# An antibody Fv against a Nocardia recombinase-domain protein

A tryptophan on a helix was the most distinctive residue of this site, with a proline beside it and a loop valine and an arginine nearby. The target was a resolvase/invertase-type recombinase catalytic domain-containing protein from Nocardia, possibly a single domain of it. All structures and outcomes here were model predictions, and experiments might show something different.

Target sequence: MTLKPIAVGYLRRDIAGVAQPWNETQIRSLARRLGYNLAKTVVFGASTAHPVPELIEAARRAKADAVIVPSVTHFDGNAVPGELTRVVDVVTVSPEETYARWSLNPTRWSDHTPDPT

Starting Fv: VH: EVQLQESGPSLVKPSQTLSLTCSVTGDSISSNSWSWIRKFPGNKLEYMGYIYDDGDTDYHPSLKSRISITRDTSKNQHYLQLSSVTTEDTATYYCANGLFNYWGEGTLVTVSA VL: DIVLTQSPATLSVTPGDSVSLSCRASQSVDEFFHWYQQKSHESPRLLIKYISELESGIPSRFSGSGSGTDFTLSINSVETEDFGMYFCQQLEGNTATFGGGTKLEIK

Computed backbone of the complex, before any changes:
Amino acid sequence: MTLKPIAVGYLRRDIAGVAQPWNETQIRSLARRLGYNLAKTVVFGASTAHPVPELIEAARRAKADAVIVPSVTHFDGNAVPGELTRVVDVVTVSPEETYARWSLNPTRWSDHTPDPT
Amino acid sequence: EVQLQESGPSLVKPSQTLSLTCSVTGDSISSNSWSWIRKFPGNKLEYMGYIYDDGDTDYHPSLKSRISITRDTSKNQHYLQLSSVTTEDTATYYCANGLFNYWGEGTLVTVSA
Amino acid sequence: DIVLTQSPATLSVTPGDSVSLSCRASQSVDEFFHWYQQKSHESPRLLIKYISELESGIPSRFSGSGSGTDFTLSINSVETEDFGMYFCQQLEGNTATFGGGTKLEIK
């Protein structure tokens, strides 16, 4: 067993629609290329009341270093949630970008995060 | 290897319900998504609808009032029903997986009085 | 809904020719744009995925390009096995849309 960092995939079915299998393929491919062990991909629907807290819990349970998503459109507000980057890196597939977690103190945002502190 | 095979009647009368079966081997239908597509005379392809790995469905808006896609995981089959058919529904019907990269052989269904 | 318009409807060529097939979308589409081949009496076969990525097992003489509303399938040095129908496809929301097809036939 290698000590690869762990990733969790994430997508919303109501955003992905019939492209969901293609999104899952892209997430697996990117995880492999970036050297992650992809533990699983979490799929939520429009009826999921609190998707970001639930995603954080799934990532914590998997001991994930990153969450990989098709794009920021899978988050409300079309931006990476600050509460997520407090605990994991977030990697988007298209465009390919990494939103680094901040591990020492309350979050300092890049231009791509909606809630600077 | 995933293989798909359509089956059902080749002739259906107008106003009846067209019913087709897709039998899948080499994969469990509950671990993938599946779709129905039809090809009209004149080589036009039309996506009809989709069934997700959890059994939820989405249908093309033009067919939504007449279409039903269901499954039986114990038989590893999924099913298409299209109600109130007309001669305009004459086509070759295909089932495919969620990536549209595995297709059945197709079955011609003629709607005729 | 997005409409995909393929041109030409029919393309007559001699084996060895290089050809390009056009697909135009009525609105901008994202990367979920794919190309399929269907030969007589066969099921559709995926050729190109994500605009330009060759599906496993597809010969390198096939290539895809484009963005926004304009997409092209190119075949470098057509072989006799390449004759048949070619369809573009786009996925958006809960709907897949296919183009009207281009028939590639021997001259």

Binder residues carry H: for the heavy chain or L: for the light chain and are numbered sequentially along each; target residues have no prefix. Each design was made from, and compared with, the best one so far, called the template.

At the start, Trp22 lay among L:Phe32, L:His34, L:Lys49, L:Tyr50, L:Leu91 and H:Leu99. CDR-L3 met Val18 and Ala19, L:Glu31 hydrogen-bonded to Gln26, and H:Asp53 and H:Asp54 of CDR-H2 formed salt bridges with Arg13.

## The light chain at Val18 and Trp22

L:Ala96Ser, in CDR-L3, was computed to be neutral, and the template was kept. The alanine had only grazed Val18, and the serine made no lasting target contact. L:Leu91 lost its packing against Trp22, with no evident net cost.

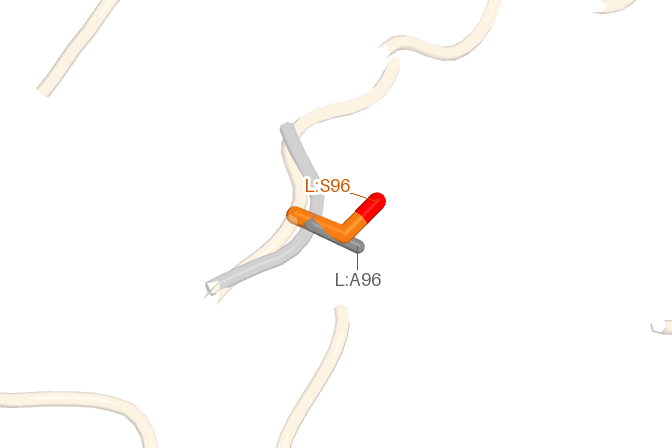
Close-up of L:Ala96Ser, with the old side chain gray and the new one orange; target residues, blue in these views, are too distant to be drawn here. These views use one predicted model apiece and draw its polar contacts as dashes; only those that persist from model to model count as bonds in the text.

The framework edit L:Lys49Leu was computed to be strongly unfavorable. The lysine had rested against Trp22, and with leucine the Fv could not be placed reliably on the target. A flexible lysine can lie along an indole ring and offer it a positive charge, which a branched, neutral leucine may have been unable to replace.

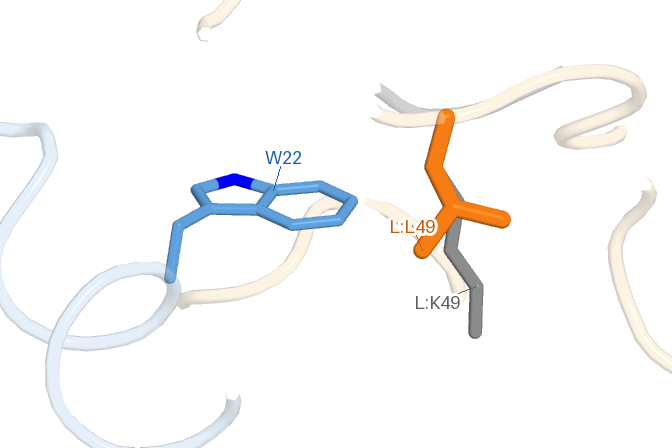
L:Lys49Leu beside the target's Trp22.

For L:Gly93Arg, in CDR-L3, the computed effect was strongly unfavorable. The glycine's backbone had hydrogen-bonded to that of Val18, whereas the arginine design had no dependable binding geometry. Such a close approach of backbones probably left little room for a long side chain, or required a loop shape that glycine adopts more easily.

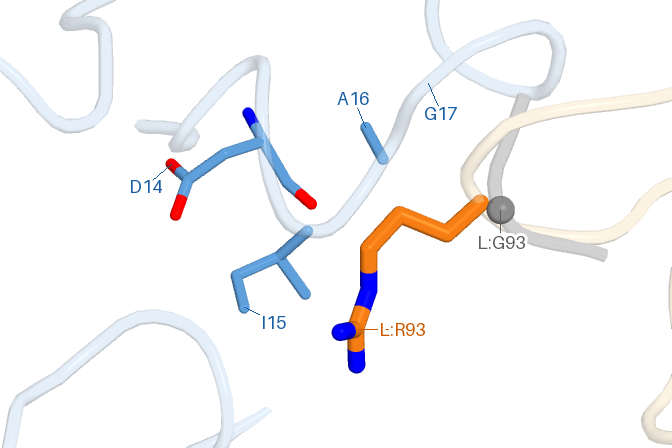
L:Gly93Arg with target residues Asp14, Ile15, Ala16 and Gly17.

L:Ala96Glu was computed to be unfavorable by a wide margin. The alanine had sat at the edge of Val18, and with glutamate the arrangement of the complex became uncertain. Since serine had been tolerated, the likely trouble was extra length or charge beside a hydrophobic residue.

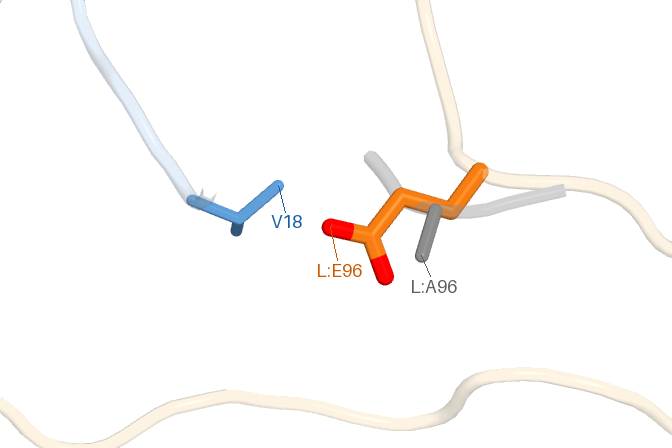
L:Ala96Glu laid onto the template's pose, with the target's Val18.

## CDR-H2 from Arg13 to Pro21

H:Tyr52Trp made no appreciable computed difference and was not kept. The tyrosine had packed against Arg13 and Gly17 and hydrogen-bonded to the Gly17 backbone. Tryptophan gave up Gly17 but lay against Arg13 and Gln20, suggesting that another aromatic face could serve about as well.

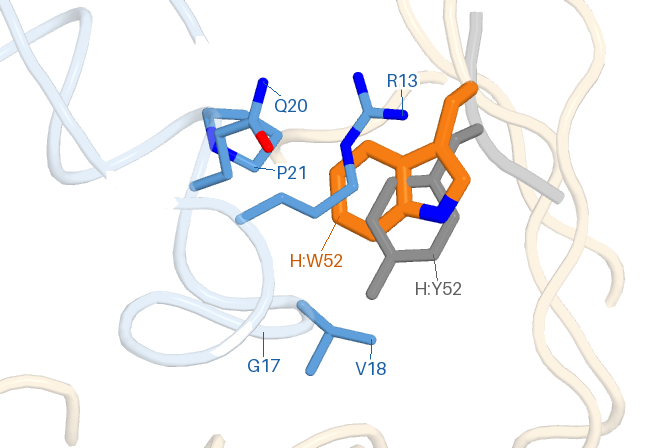
H:Tyr52Trp among target residues Arg13, Gly17, Val18, Gln20 and Pro21.

The design with H:Asp56Gly was computed to be unfavorable. The aspartate had made only marginal contact with Arg13, yet without it the model could not settle on a placement. That contact hardly explained the result; lost attraction to the arginine or a looser loop might have contributed.

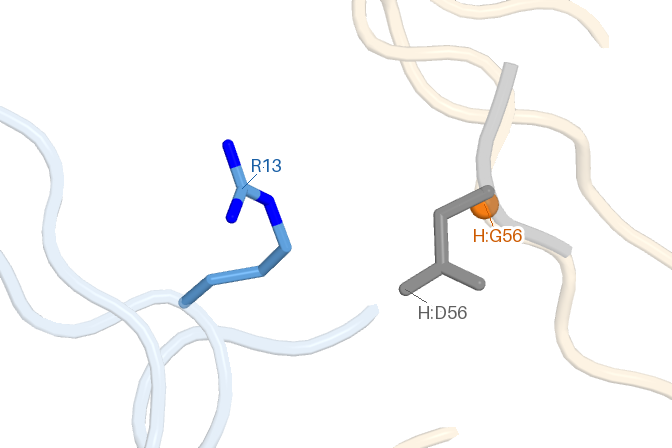
H:Asp56Gly near the target's Arg13.

H:Tyr50Leu was computed to be strongly favorable and became the template. The tyrosine had leaned on Val18 and Pro21, while the leucine had no persistent target contact. Around it, framework H:Tyr47 reached Val18 and H:Asp56 formed a salt bridge with Arg13, although H:Tyr52 stopped packing against Gly17. The benefit therefore seemed indirect: removing a bulky ring may have let its neighbors sit better against the target.

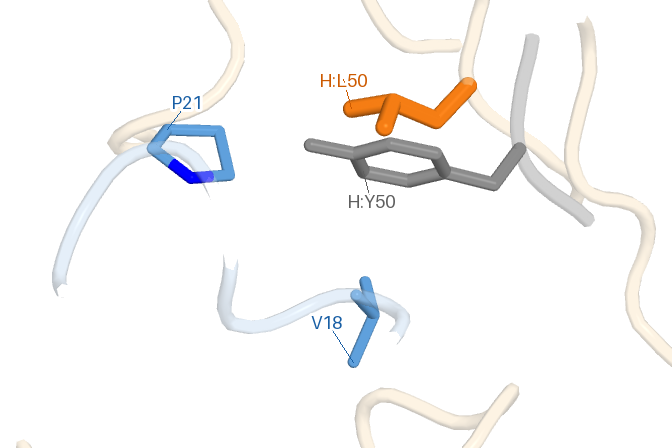
H:Tyr50Leu with the target's Val18 and Pro21.

## CDR-L3 and CDR-H3 near Val18 and Pro21

With L:Glu92Ser the computed effect was favorable, and the edit joined H:Tyr50Leu in the template. The glutamate had just brushed Val18, and the serine held no regular contact. L:Ala96 now packed against Val18, while L:Gly93 lost its backbone hydrogen bond to it. A smaller, uncharged residue may have let the loop resettle, though this exchange of contacts did not clearly account for the gain.

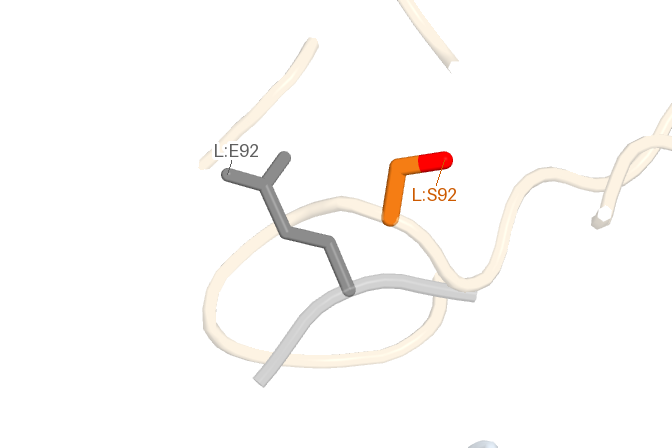
L:Glu92Ser, with no target residue near enough to be drawn.

In CDR-H3, H:Gly98Asp was computed to be unfavorable. The glycine had lain at the fringe of Pro21 and Trp22. Aspartate packed against Pro21, and L:Leu91 gained contact with Ala19. The added packing presumably did not repay the cost of stripping water from a carboxylate beside nonpolar rings.

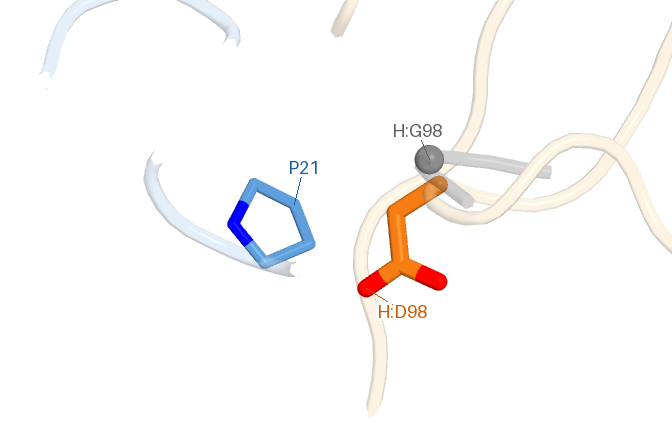
H:Gly98Asp next to the target's Pro21.

## CDR-H2 at Arg13, Gly17 and Gln20

H:Tyr52Asn gave a design computed to be strongly unfavorable. In this template the tyrosine lay against Arg13 and Gln20 and still hydrogen-bonded to the Gly17 backbone; asparagine only skimmed Gln20 and Pro21. Elsewhere, H:Ser33 met Pro21, L:Leu91 traded Trp22 for Ala19, and H:Asp53 came close to the like-charged Glu24. The short amide apparently could not replace the ring's broad surface.

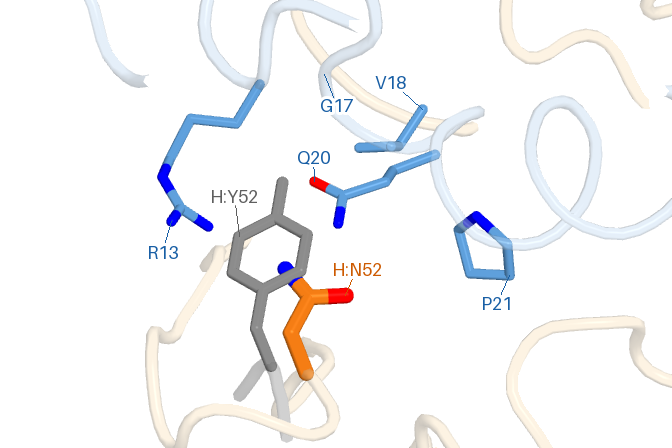
H:Tyr52Asn with target residues Arg13, Gly17, Val18, Gln20 and Pro21.

At the same position, H:Tyr52Phe was computed to be neutral, so tyrosine stayed. Phenylalanine preserved the packing against Arg13 and Gln20 without the bond to Gly17. Taken with the tryptophan and asparagine designs, this implied that the aromatic ring mattered and the hydroxyl was dispensable.

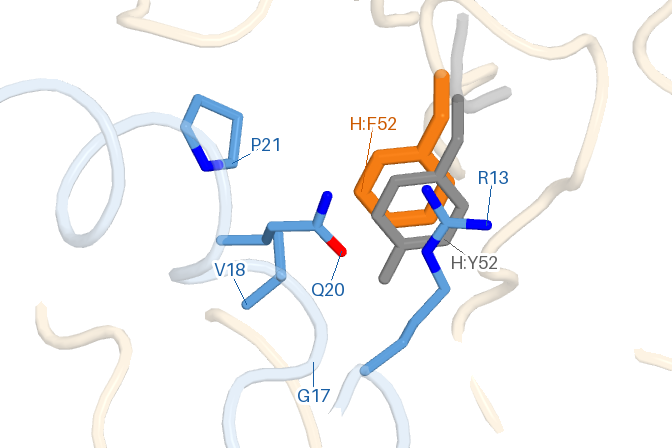
H:Tyr52Phe and the target's Arg13, Gly17, Val18, Gln20 and Pro21.

## The pocket around Trp22

L:Tyr50Phe, in CDR-L2, was computed to be favorable and was carried into the template. The ring stayed against Trp22 and Gln26, and the hydrogen bond to the Trp22 backbone disappeared with the hydroxyl. Framework L:Leu46 gained packing against Trp22, as did L:Leu91 against Ala19. A hydroxyl must shed water to bond at an interface, and this one may have been worth less than the closer nonpolar fit possible without it.

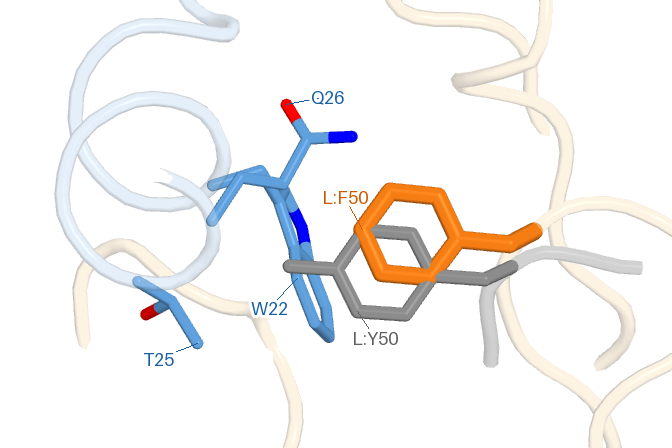
L:Tyr50Phe beside target residues Trp22, Thr25 and Gln26.

The CDR-L1 edit L:Phe32Tyr left the computed outcome essentially unchanged and was not adopted. Tyrosine kept the ring's contacts with Ala19, Trp22 and Gln26 and added hydrogen bonds to Asn23 and Gln26, while the H:Leu99 backbone gained a bond to Trp22. However, L:Glu31 lost its bond to Gln26, and L:Leu91 came away from Val18 and Trp22. Gains and losses appeared to cancel.

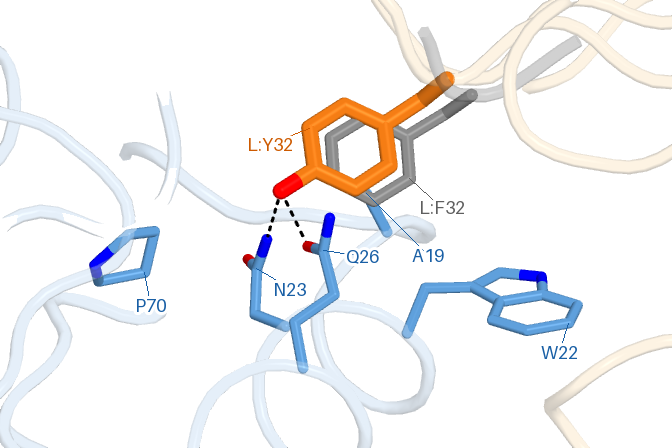
L:Phe32Tyr among target residues Ala19, Trp22, Asn23, Gln26 and Pro70.

H:Leu99Gly, in CDR-H3, was computed to be unfavorable. Leucine had covered Pro21 and Trp22, which glycine scarcely reached, and the template's hydrogen bond between L:His34 and Trp22 was lost. H:Phe100 met Trp22, L:Phe50 met Thr25, and H:Asp53 regained a salt bridge with Arg13, but these seemingly did not make up for the missing wall of the pocket.

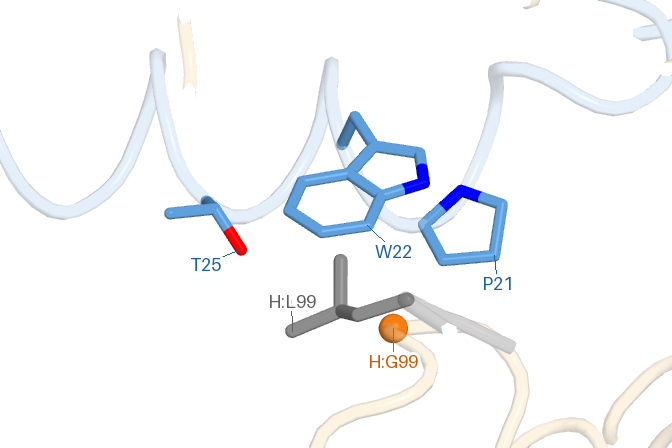
H:Leu99Gly with the target's Pro21, Trp22 and Thr25.

The computed effect of H:Leu99Tyr was strongly unfavorable. Tyrosine lay against Trp22 and Thr25, giving up the leucine's contact with Pro21. H:Leu50 reached Pro21 and H:Phe100 reached Trp22, but L:His34 again lost its hydrogen bond. With both a smaller and a larger residue faring worse, leucine's size and shape seemed to suit the space between the proline and the indole.

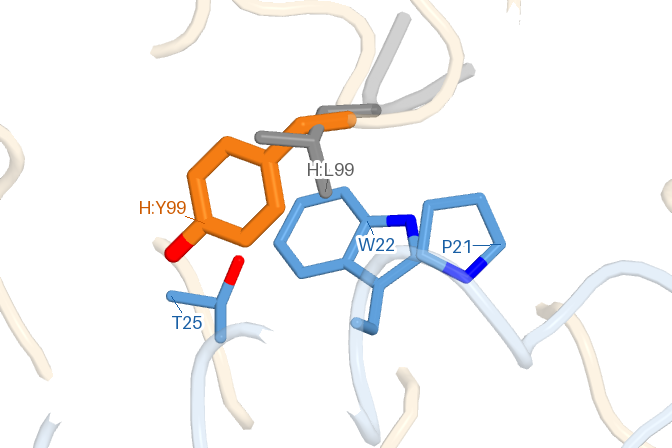
H:Leu99Tyr alongside target residues Pro21, Trp22 and Thr25.

## The whole interface

The best design overall was H:Tyr50Leu + L:Glu92Ser + L:Tyr50Phe, computed to be strongly favorable relative to the starting Fv.

Final Fv: VH: EVQLQESGPSLVKPSQTLSLTCSVTGDSISSNSWSWIRKFPGNKLEYMGLIYDDGDTDYHPSLKSRISITRDTSKNQHYLQLSSVTTEDTATYYCANGLFNYWGEGTLVTVSA VL: DIVLTQSPATLSVTPGDSVSLSCRASQSVDEFFHWYQQKSHESPRLLIKFISELESGIPSRFSGSGSGTDFTLSINSVETEDFGMYFCQQLSGNTATFGGGTKLEIK

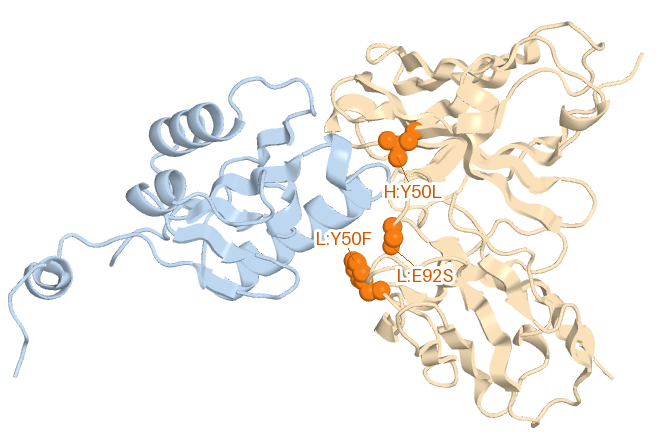
The whole final complex, with the target pale blue, the binder pale orange and the side chains of H:Tyr50Leu + L:Glu92Ser + L:Tyr50Phe as orange spheres.

The predictions favored a largely nonpolar enclosure for Trp22, built from L:Phe32, L:Leu46, L:Phe50, L:Leu91 and H:Leu99, with L:Lys49 alongside and a hydrogen bond from L:His34. They preferred phenylalanine to tyrosine at L:50, accepted either at L:32, and favored leucine at H:99, where it also covered Pro21. Arg13 was best served by an aromatic ring at H:52, with salt bridges from H:Asp54 and H:Asp56.

Near Val18, the predictions favored less bulk: leucine at H:50, serine at L:92, glycine at L:93, and alanine or serine at L:96. They argued against arginine at L:93, acidic side chains at L:96 or H:98, leucine at L:49, glycine at H:56, loss of the ring at H:52, and a much smaller or larger residue at H:99.